Editing a nanobody against bis(5'-nucleosyl)-tetraphosphatase

The target is bis(5'-nucleosyl)-tetraphosphatase [asymmetrical] from Amygdalobacter.

Target sequence: MAREKSCGAIAFTCLNGVRYYVIVQQIDGHHGFPKGHVEGDESEIMTAMREIKEETGLEPKIMHGFRYEDSYLLPNKADTLKQVIYFLAEYSNQILVPQASEIKQIELLPYDEAYQRLEYYSLKRALHLAEHFLQTSK

Starting nanobody, numbered sequentially rather than by an antibody scheme: QVQLVETGGGLVQPGGSLKLSCAASGSINSLSTMGWYRQAPGKQRELVATMFPNGRTYSEDSVKGRFTISRDNAKNTVYLQMNSLKPEDTAVYYCNARFDPDPDYAYWGQGTQVTVSS

Predicted structure:
Amino acid sequence: MAREKSCGAIAFTCLNGVRYYVIVQQIDGHHGFPKGHVEGDESEIMTAMREIKEETGLEPKIMHGFRYEDSYLLPNKADTLKQVIYFLAEYSNQILVPQASEIKQIELLPYDEAYQRLEYYSLKRALHLAEHFLQTSK
Amino acid sequence: QVQLVETGGGLVQPGGSLKLSCAASGSINSLSTMGWYRQAPGKQRELVATMFPNGRTYSEDSVKGRFTISRDNAKNTVYLQMNSLKPEDTAVYYCNARFDPDPDYAYWGQGTQVTVSS
Repeated sequence: MAREKSCGAIAFTCLNGVRYYVIVQQIDGHHGFPKGHVEGDESEIMTAMREIKEETGLEPKIMHGFRYEDSYLLPNKADTLKQVIYFLAEYSNQILVPQASEIKQIELLPYDEAYQRLEYYSLKRALHLAEHFLQTSK
Repeated sequence: QVQLVETGGGLVQPGGSLKLSCAASGSINSLSTMGWYRQAPGKQRELVATMFPNGRTYSEDSVKGRFTISRDNAKNTVYLQMNSLKPEDTAVYYCNARFDPDPDYAYWGQGTQVTVSS
């Protein structure tokens, strides 16, 4: 069984007591979180950090205790398991720099707006779990 | 097994209209992303319009306002209404369906030719 793995992070910042999530719009128009394929011998966290930096310019801090996984067999690629891993990461005092070749825009959105912006139910689920984690981790 | 069959292509004069259809069979349903891509001679395949699982649509700037994607879940069919057609819209139009945002993991139809010329 072949495997393809992508790793990224749900990045957020807090401004004036309000949490804002980093939502990227991809070239095909859908909204999501920064992520990309594992390269070489990278760990999942190394991949997530590299892809976040490449796509958004951010160097956030990965939060302990949150790891979202979605796994499925690829319908058009025999015997291939696709995994998508999202960590949760906080940043502060950094400027967003979208990767022009892959990102149409980046938005900072509070939870309800971020949730509505996402077109894919798996991403809505990931965001919901991240918000729940942040609300209950104290 | 998933199969996608495009119909509705043809020859049309500039300013005319066409409606493309893509009938899906197999495991494609309302939870999948469906859309249209096109490939002109000598060019790479490019996005035209997409309908995401939540019903939101996205269209490439060059067709925005002229092309409308719609979906009939009862018939498992996606449509592309093309109005105000221009010669630069001449291409083979491909239907696409996927559960993953990455188009590399998509099912593709065989395409239907659209030719816009006087």

Every structure and binding outcome here is a computational prediction, and none comes from an experiment.

Q: Does the CDR2 edit P53V damage predicted binding to the target?

A: It does; binding suffers, so the starting design stays. The binder's P53 rests against target Y120 and Y121, whereas the valine design has no reliable bound pose. Proline's rigid ring may shape the loop to fit these tyrosines.

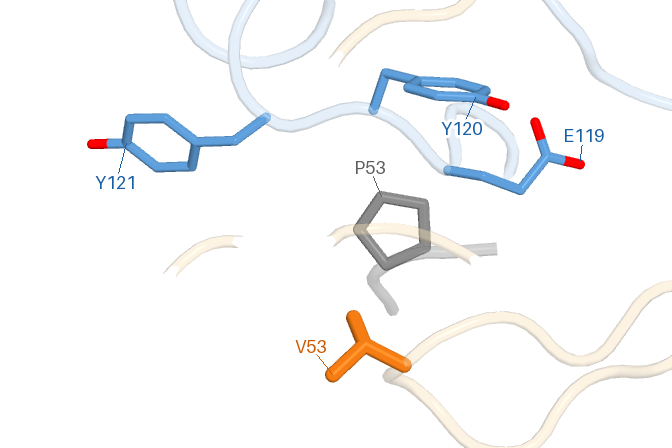
P53V near target E119, Y120 and Y121, with the old side chain gray, the new one orange and target residues blue. The close-ups each come from a single predicted structure, whose polar contacts are dashed; only those that persist from model to model count as bonds in the text.

Q: Is the design with D104T and Y107F, both in CDR3, a predicted improvement over the best design so far?

A: No, it's on par, and neither edit is kept. The binder's D104 only grazes target N76, and threonine finds no lasting partner. Binder F107 loses tyrosine's hydrogen bond to the backbone of target P75 but lies against P75 and N76, suggesting that the hydroxyl is dispensable.

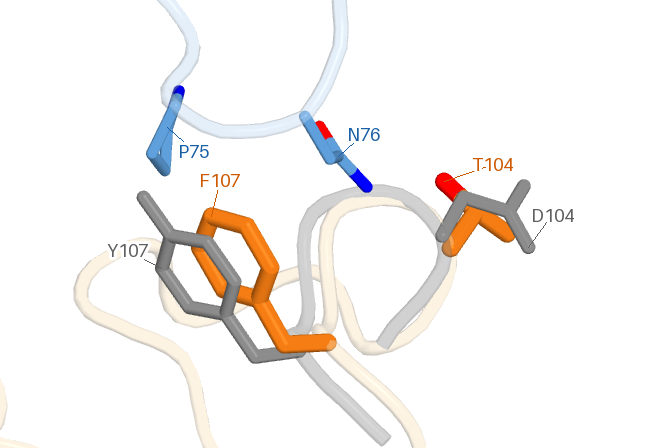
Y107F and D104T near target P75 and N76.

Q: Does the design with Y58W and F99L retain less predicted affinity than the best design so far?

A: Yes, far less, and it is dropped. The binder's framework Y58 sits against target D28, G29 and K104 and hydrogen-bonds to that lysine, while F99 in CDR3 only brushes target Y120. The edited design has no dependable pose, and this pair alone cannot show which edit is responsible.

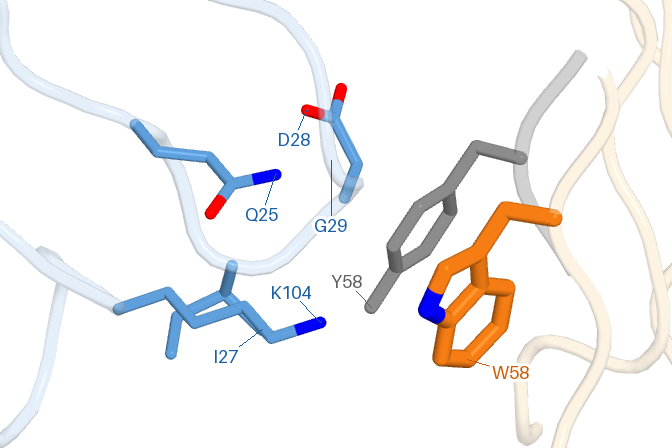
Y58W near target D28, G29 and K104.

Q: Does Y58W alone damage predicted binding?

A: It does; binding suffers severely, so tyrosine stays. Again no reliable pose emerges, showing that this edit suffices for a large loss. Tryptophan is bulkier and lacks the hydroxyl that can bond to target K104, so it probably fits poorly beside the target's D28 and G29.

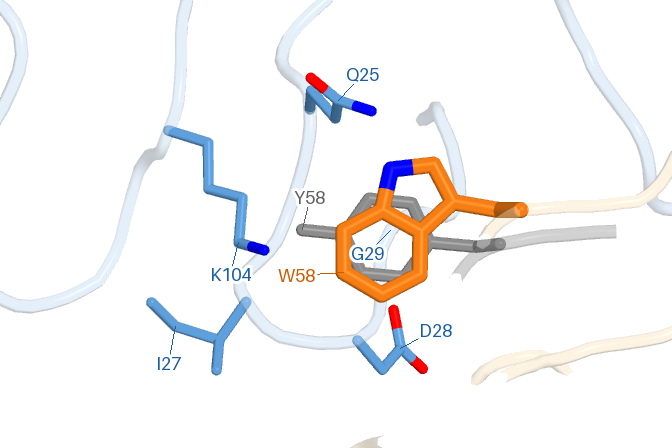
Y58W with target Q25, I27, D28, G29 and K104.

Q: Is the design with D104E and Y105N a predicted improvement over the best design so far?

A: Yes, an improvement, and both CDR3 edits carry forward. Binder Y105 hydrogen-bonds to target E4 and H37 and packs against E4, L74 and K82; the smaller asparagine keeps only L74. Binder E104, longer than aspartate, takes over the bond to H37, despite nearing the like charge of E4.

Elsewhere, binder R98 gains a hydrogen bond to target Y120 and binder D102 a salt bridge to target K35, while binder L31 leaves target Y121. The loop may settle more favorably overall, but neither edit can be credited alone.

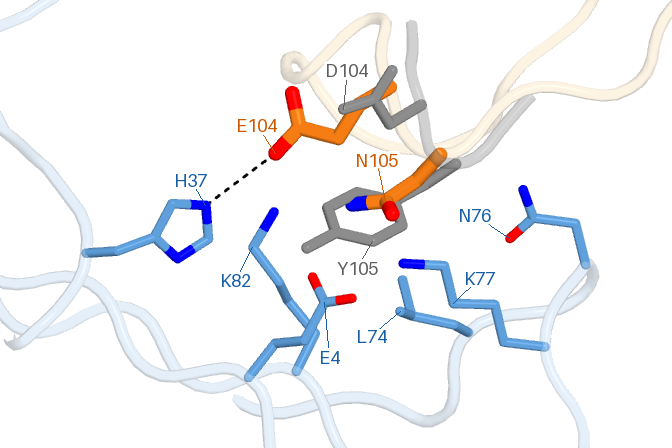
Y105N and D104E near target E4, H37, L74 and K82.

Q: Does the P101D design retain less predicted affinity than the best design so far?

A: No, it holds more, and P101D is kept. At this CDR3 position, aspartate preserves proline's packing against target H30 and Y120, adding a backbone hydrogen bond to H30 and a salt bridge to target K35. Binder D102 gives up its own bridge to that lysine, so position 101 may be the better place for the pairing.

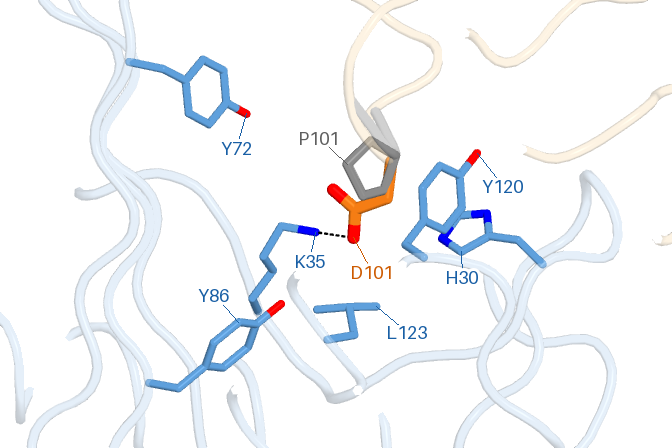
P101D near target H30, K35 and Y120.

Q: Do S27T in CDR1 and F99M in CDR3 damage predicted binding?

A: They don't; binding is stable, and neither is adopted. Binder S27 scarcely reaches target P75, and threonine has no persistent contact. Binder F99 leans on P75, whereas methionine only skims target Y120. These contacts seem to matter little in this design.

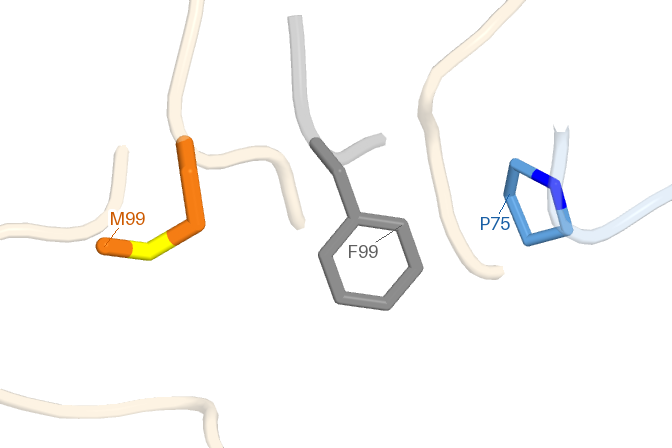
F99M beside target P75.

Q: Is the D100S design a predicted improvement over the best design so far?

A: No, it's a large step backward and is set aside. The binder's D100, in CDR3, packs against target Y72 and hydrogen-bonds to it. With the shorter, uncharged serine there is no trustworthy pose, which suggests that this version of the binder relies on its hold on Y72.

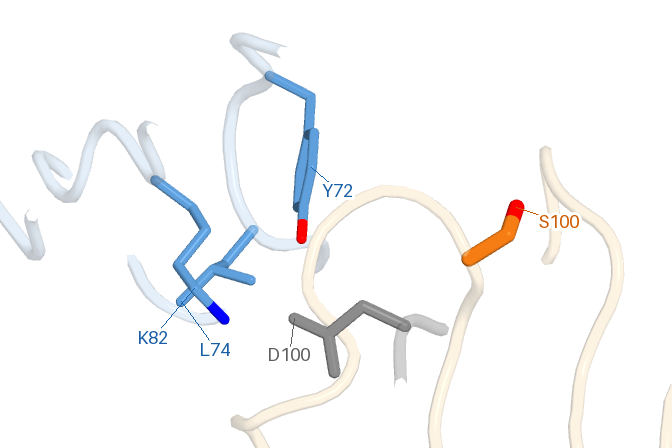
D100S laid onto the earlier design's pose, near target Y72, L74 and K82.

Q: Does the design with D100S and P103E retain less predicted affinity than the best design so far?

A: Yes, it retains less, and it is dropped. Binder S100 loses the bond to target Y72 and makes only glancing contact with Y72, Y120 and S122. Binder P103 hardly meets target D28, and glutamate puts a like charge near it. The loss is milder than with D100S alone, which these contacts do not explain.

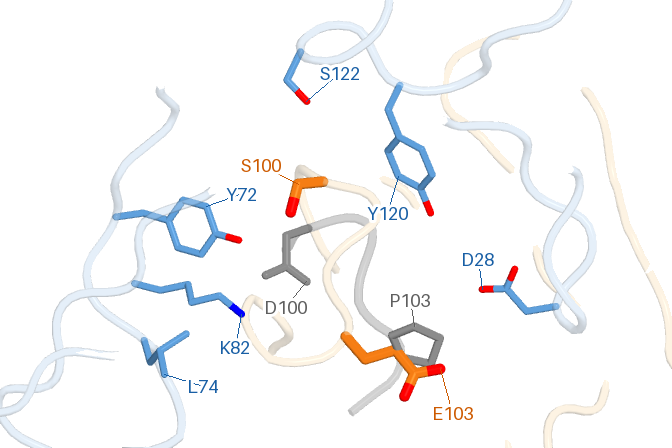
D100S and P103E near target D28, Y72, Y120 and S122.

Q: Do N54H in CDR2 and Y58N in the framework damage predicted binding?

A: They do; binding suffers greatly, and neither is kept. Binder position 54 shifts its packing from target E119 to Y121. Binder N58 bonds to the backbone of target D28 and still meets G29, but loses the packing on D28 and all contact with target K104. This fits a need for tyrosine at 58, though N54H may share the blame.

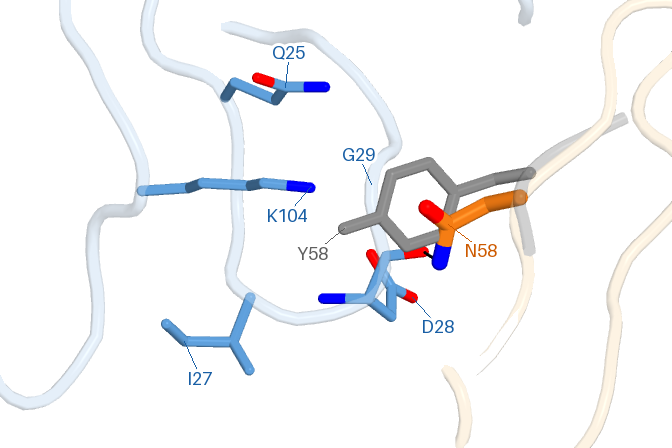
Y58N near target D28, G29 and K104.

Q: Is the N105G design a predicted improvement over the best design so far?

A: No, it's a long step backward, so asparagine stays. The binder's N105 rests on target L74, and the glycine design has no convincing pose. Glycine removes the side chain and frees the backbone, and either change could unsettle CDR3.

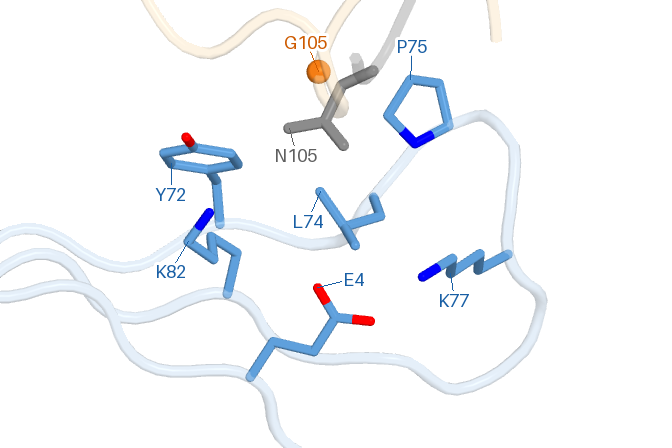
N105G near target E4, L74 and K77.

Q: Does the design with L31D, T33S and D100S retain less predicted affinity than the best design so far?

A: No, it holds more, and all three edits carry forward. In CDR1, L31 has no stable contact, whereas D31 packs against target Y120 and Y121 and hydrogen-bonds to the backbone of Y121 and S122 and to the S122 side chain. Aspartate suits such a site near the start of a helix, where backbone NH groups are often exposed.

Binder S33 keeps threonine's hydrogen bond and packing with target Y120, and binder S100 trades target Y72 for a bond to S122. Since D100S alone is harmful, its effect evidently depends on its company, perhaps because the edited CDR1 supplies another anchor.

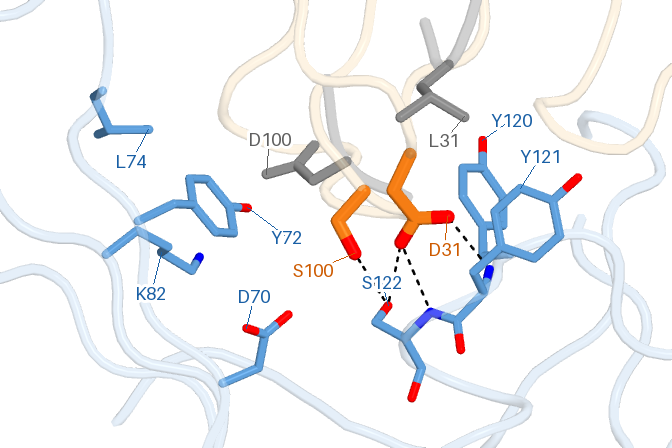
D100S and L31D near target Y72, Y120, Y121 and S122.

Q: Do D31N, S32T and F99L damage predicted binding?

A: They don't; binding is stable, and the best design so far stands. Binder N31 loses the bonds to target S122 but bonds to the backbone of E119 and Y121. Binder position 32 has no firm contact either way, and L99 gives up phenylalanine's hold on target Y72 and P75. Some packing on target Y120 also goes, perhaps offset by new bonds from binder R98 and D101 to target Q26.

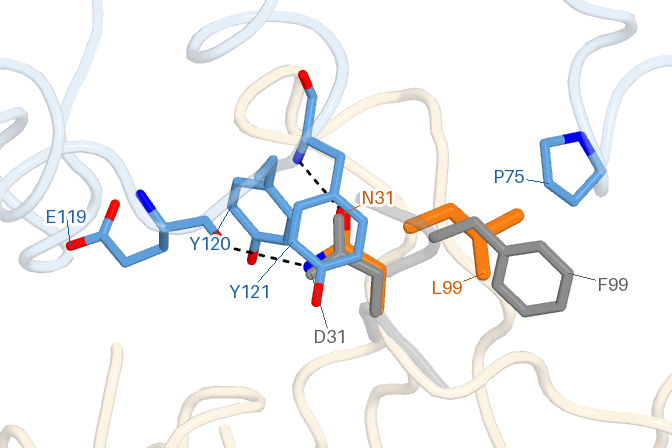
D31N and F99L, with the old binder laid onto the new pose, near target P75, E119, Y120 and Y121.

Q: Is the design with F52Y and F99L a predicted improvement over the best design so far?

A: No, it's on par and is not adopted. In CDR2, Y52 keeps the ring against target H30, E119 and Y120 and adds hydrogen bonds to the backbone of D28 and H30. Binder L99 loses target Y72 and P75, while binder E104 gains packing on target L74 and a salt bridge to K77. Gains and losses may cancel.

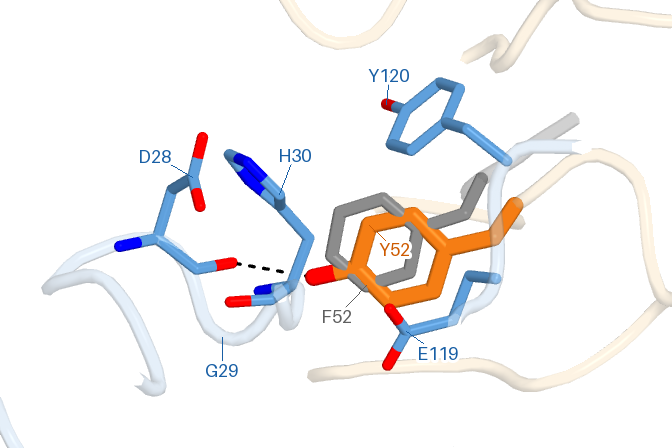
F52Y near target D28, H30, E119 and Y120.

Q: Does the design with D101R and E104R retain less predicted affinity than the best design so far?

A: Yes, it retains less, so both acidic residues stay. Binder R101 still packs against target H30, Y120 and L123, but replaces the salt bridge to K35 with a like charge. Binder R104 keeps glutamate's contacts with target H37, and binder D102 loses its bond to target Y72. Repulsion from K35 is the likeliest cause, though the edits are not tested separately.

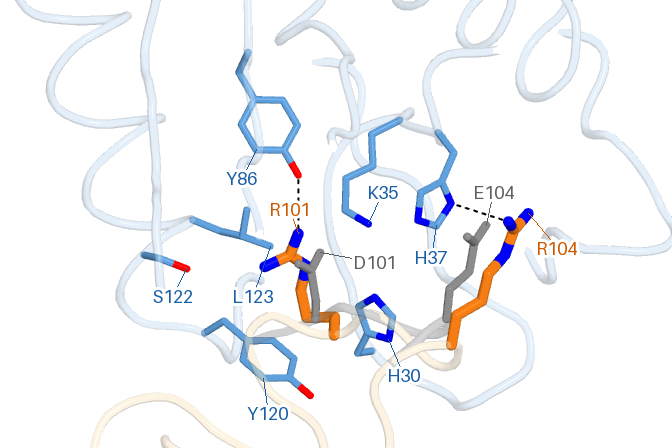
D101R and E104R near target H30, K35, H37 and Y120.

Q: Do the CDR3 edits R98K and P103E damage predicted binding?

A: They don't; binding improves, and both are kept. Binder K98 preserves arginine's salt bridge to target D28. Binder P103 only grazes target K35, and glutamate finds no steady partner. Binder S100 gains a backbone hydrogen bond to target Y120, hinting at a loop adjustment, but the edited residues' own contacts do not explain the gain.

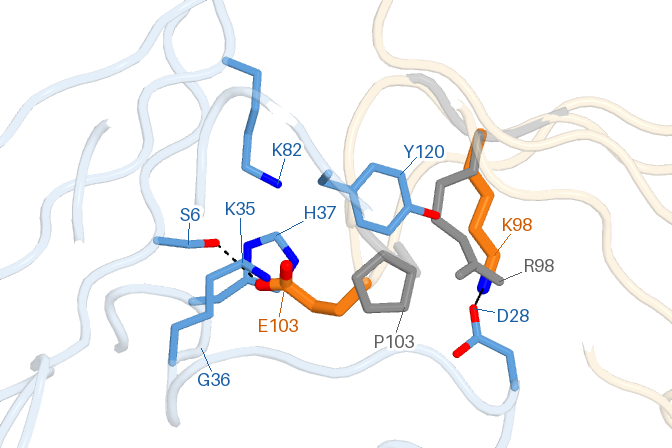
P103E and R98K near target D28, K35 and Y120.

Q: Does the design with D31R and F52V retain less predicted affinity than the best design so far?

A: Yes, far less, and it is discarded. Binder R31 loses aspartate's bonds to target Y121 and S122 and merely brushes Y120. Where binder F52 spans target G29, H30, E119 and Y120, the small valine reaches only E119. Neighboring binder residues also lose packing on target Y120 and Y121. Either edit could account for the loss.

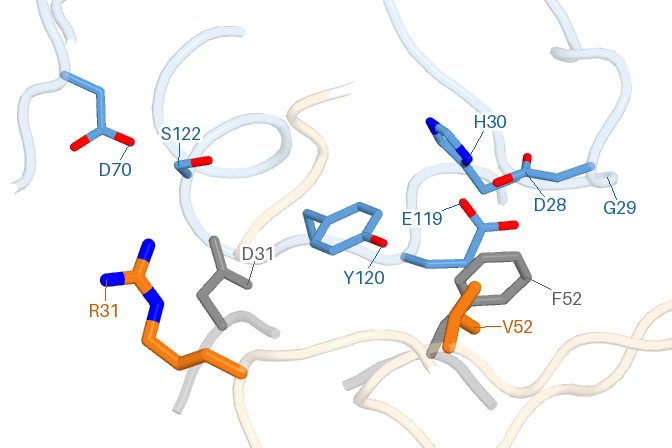
F52V and D31R near target G29, H30, E119, Y120 and S122.

The best design overall carries L31D, T33S, R98K, D100S, P101D, P103E, D104E and Y105N. It is predicted to bind far better than the start, and its interface is modelled with confidence.

Final sequence: QVQLVETGGGLVQPGGSLKLSCAASGSINSDSSMGWYRQAPGKQRELVATMFPNGRTYSEDSVKGRFTISRDNAKNTVYLQMNSLKPEDTAVYYCNAKFSDDEENAYWGQGTQVTVSS

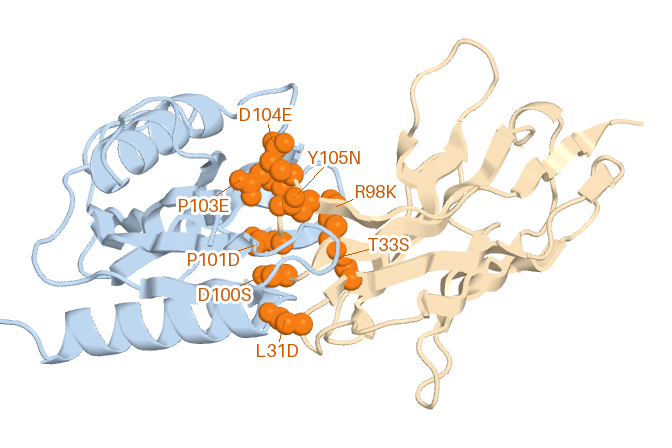
The final complex, with the target pale blue, the binder pale orange and side chains that differ from the start as orange spheres.

The predictions favor a binder that surrounds the target's E119 to S122 stretch. On the binder, that means a small hydrogen-bonding residue at 31 (aspartate or asparagine), a hydroxyl at 33, an aromatic ring at 52 and proline at 53. Serine at 100 is favored only alongside L31D and T33S. Binder R56, never edited, pairs with target E119.

Around this patch, they favor binder Y58 against target D28, G29 and K104, a positive charge at binder 98 for target D28, and acidic residues at binder 101 and 102 for target K35 and K82. Binder 104 appears to need enough length to reach target H37, and binder 105 a side chain to rest on target L74. Binder positions 27, 32, 99 and 107 tolerate the mild changes seen in designs that come out level.

The predictions argue against valine at binder 53, tryptophan at 58, glycine at 105 and D100S on its own. With less certainty, since these edits come in pairs, they also disfavor arginine at binder 31 or 101 and losing the ring at 52 or 58.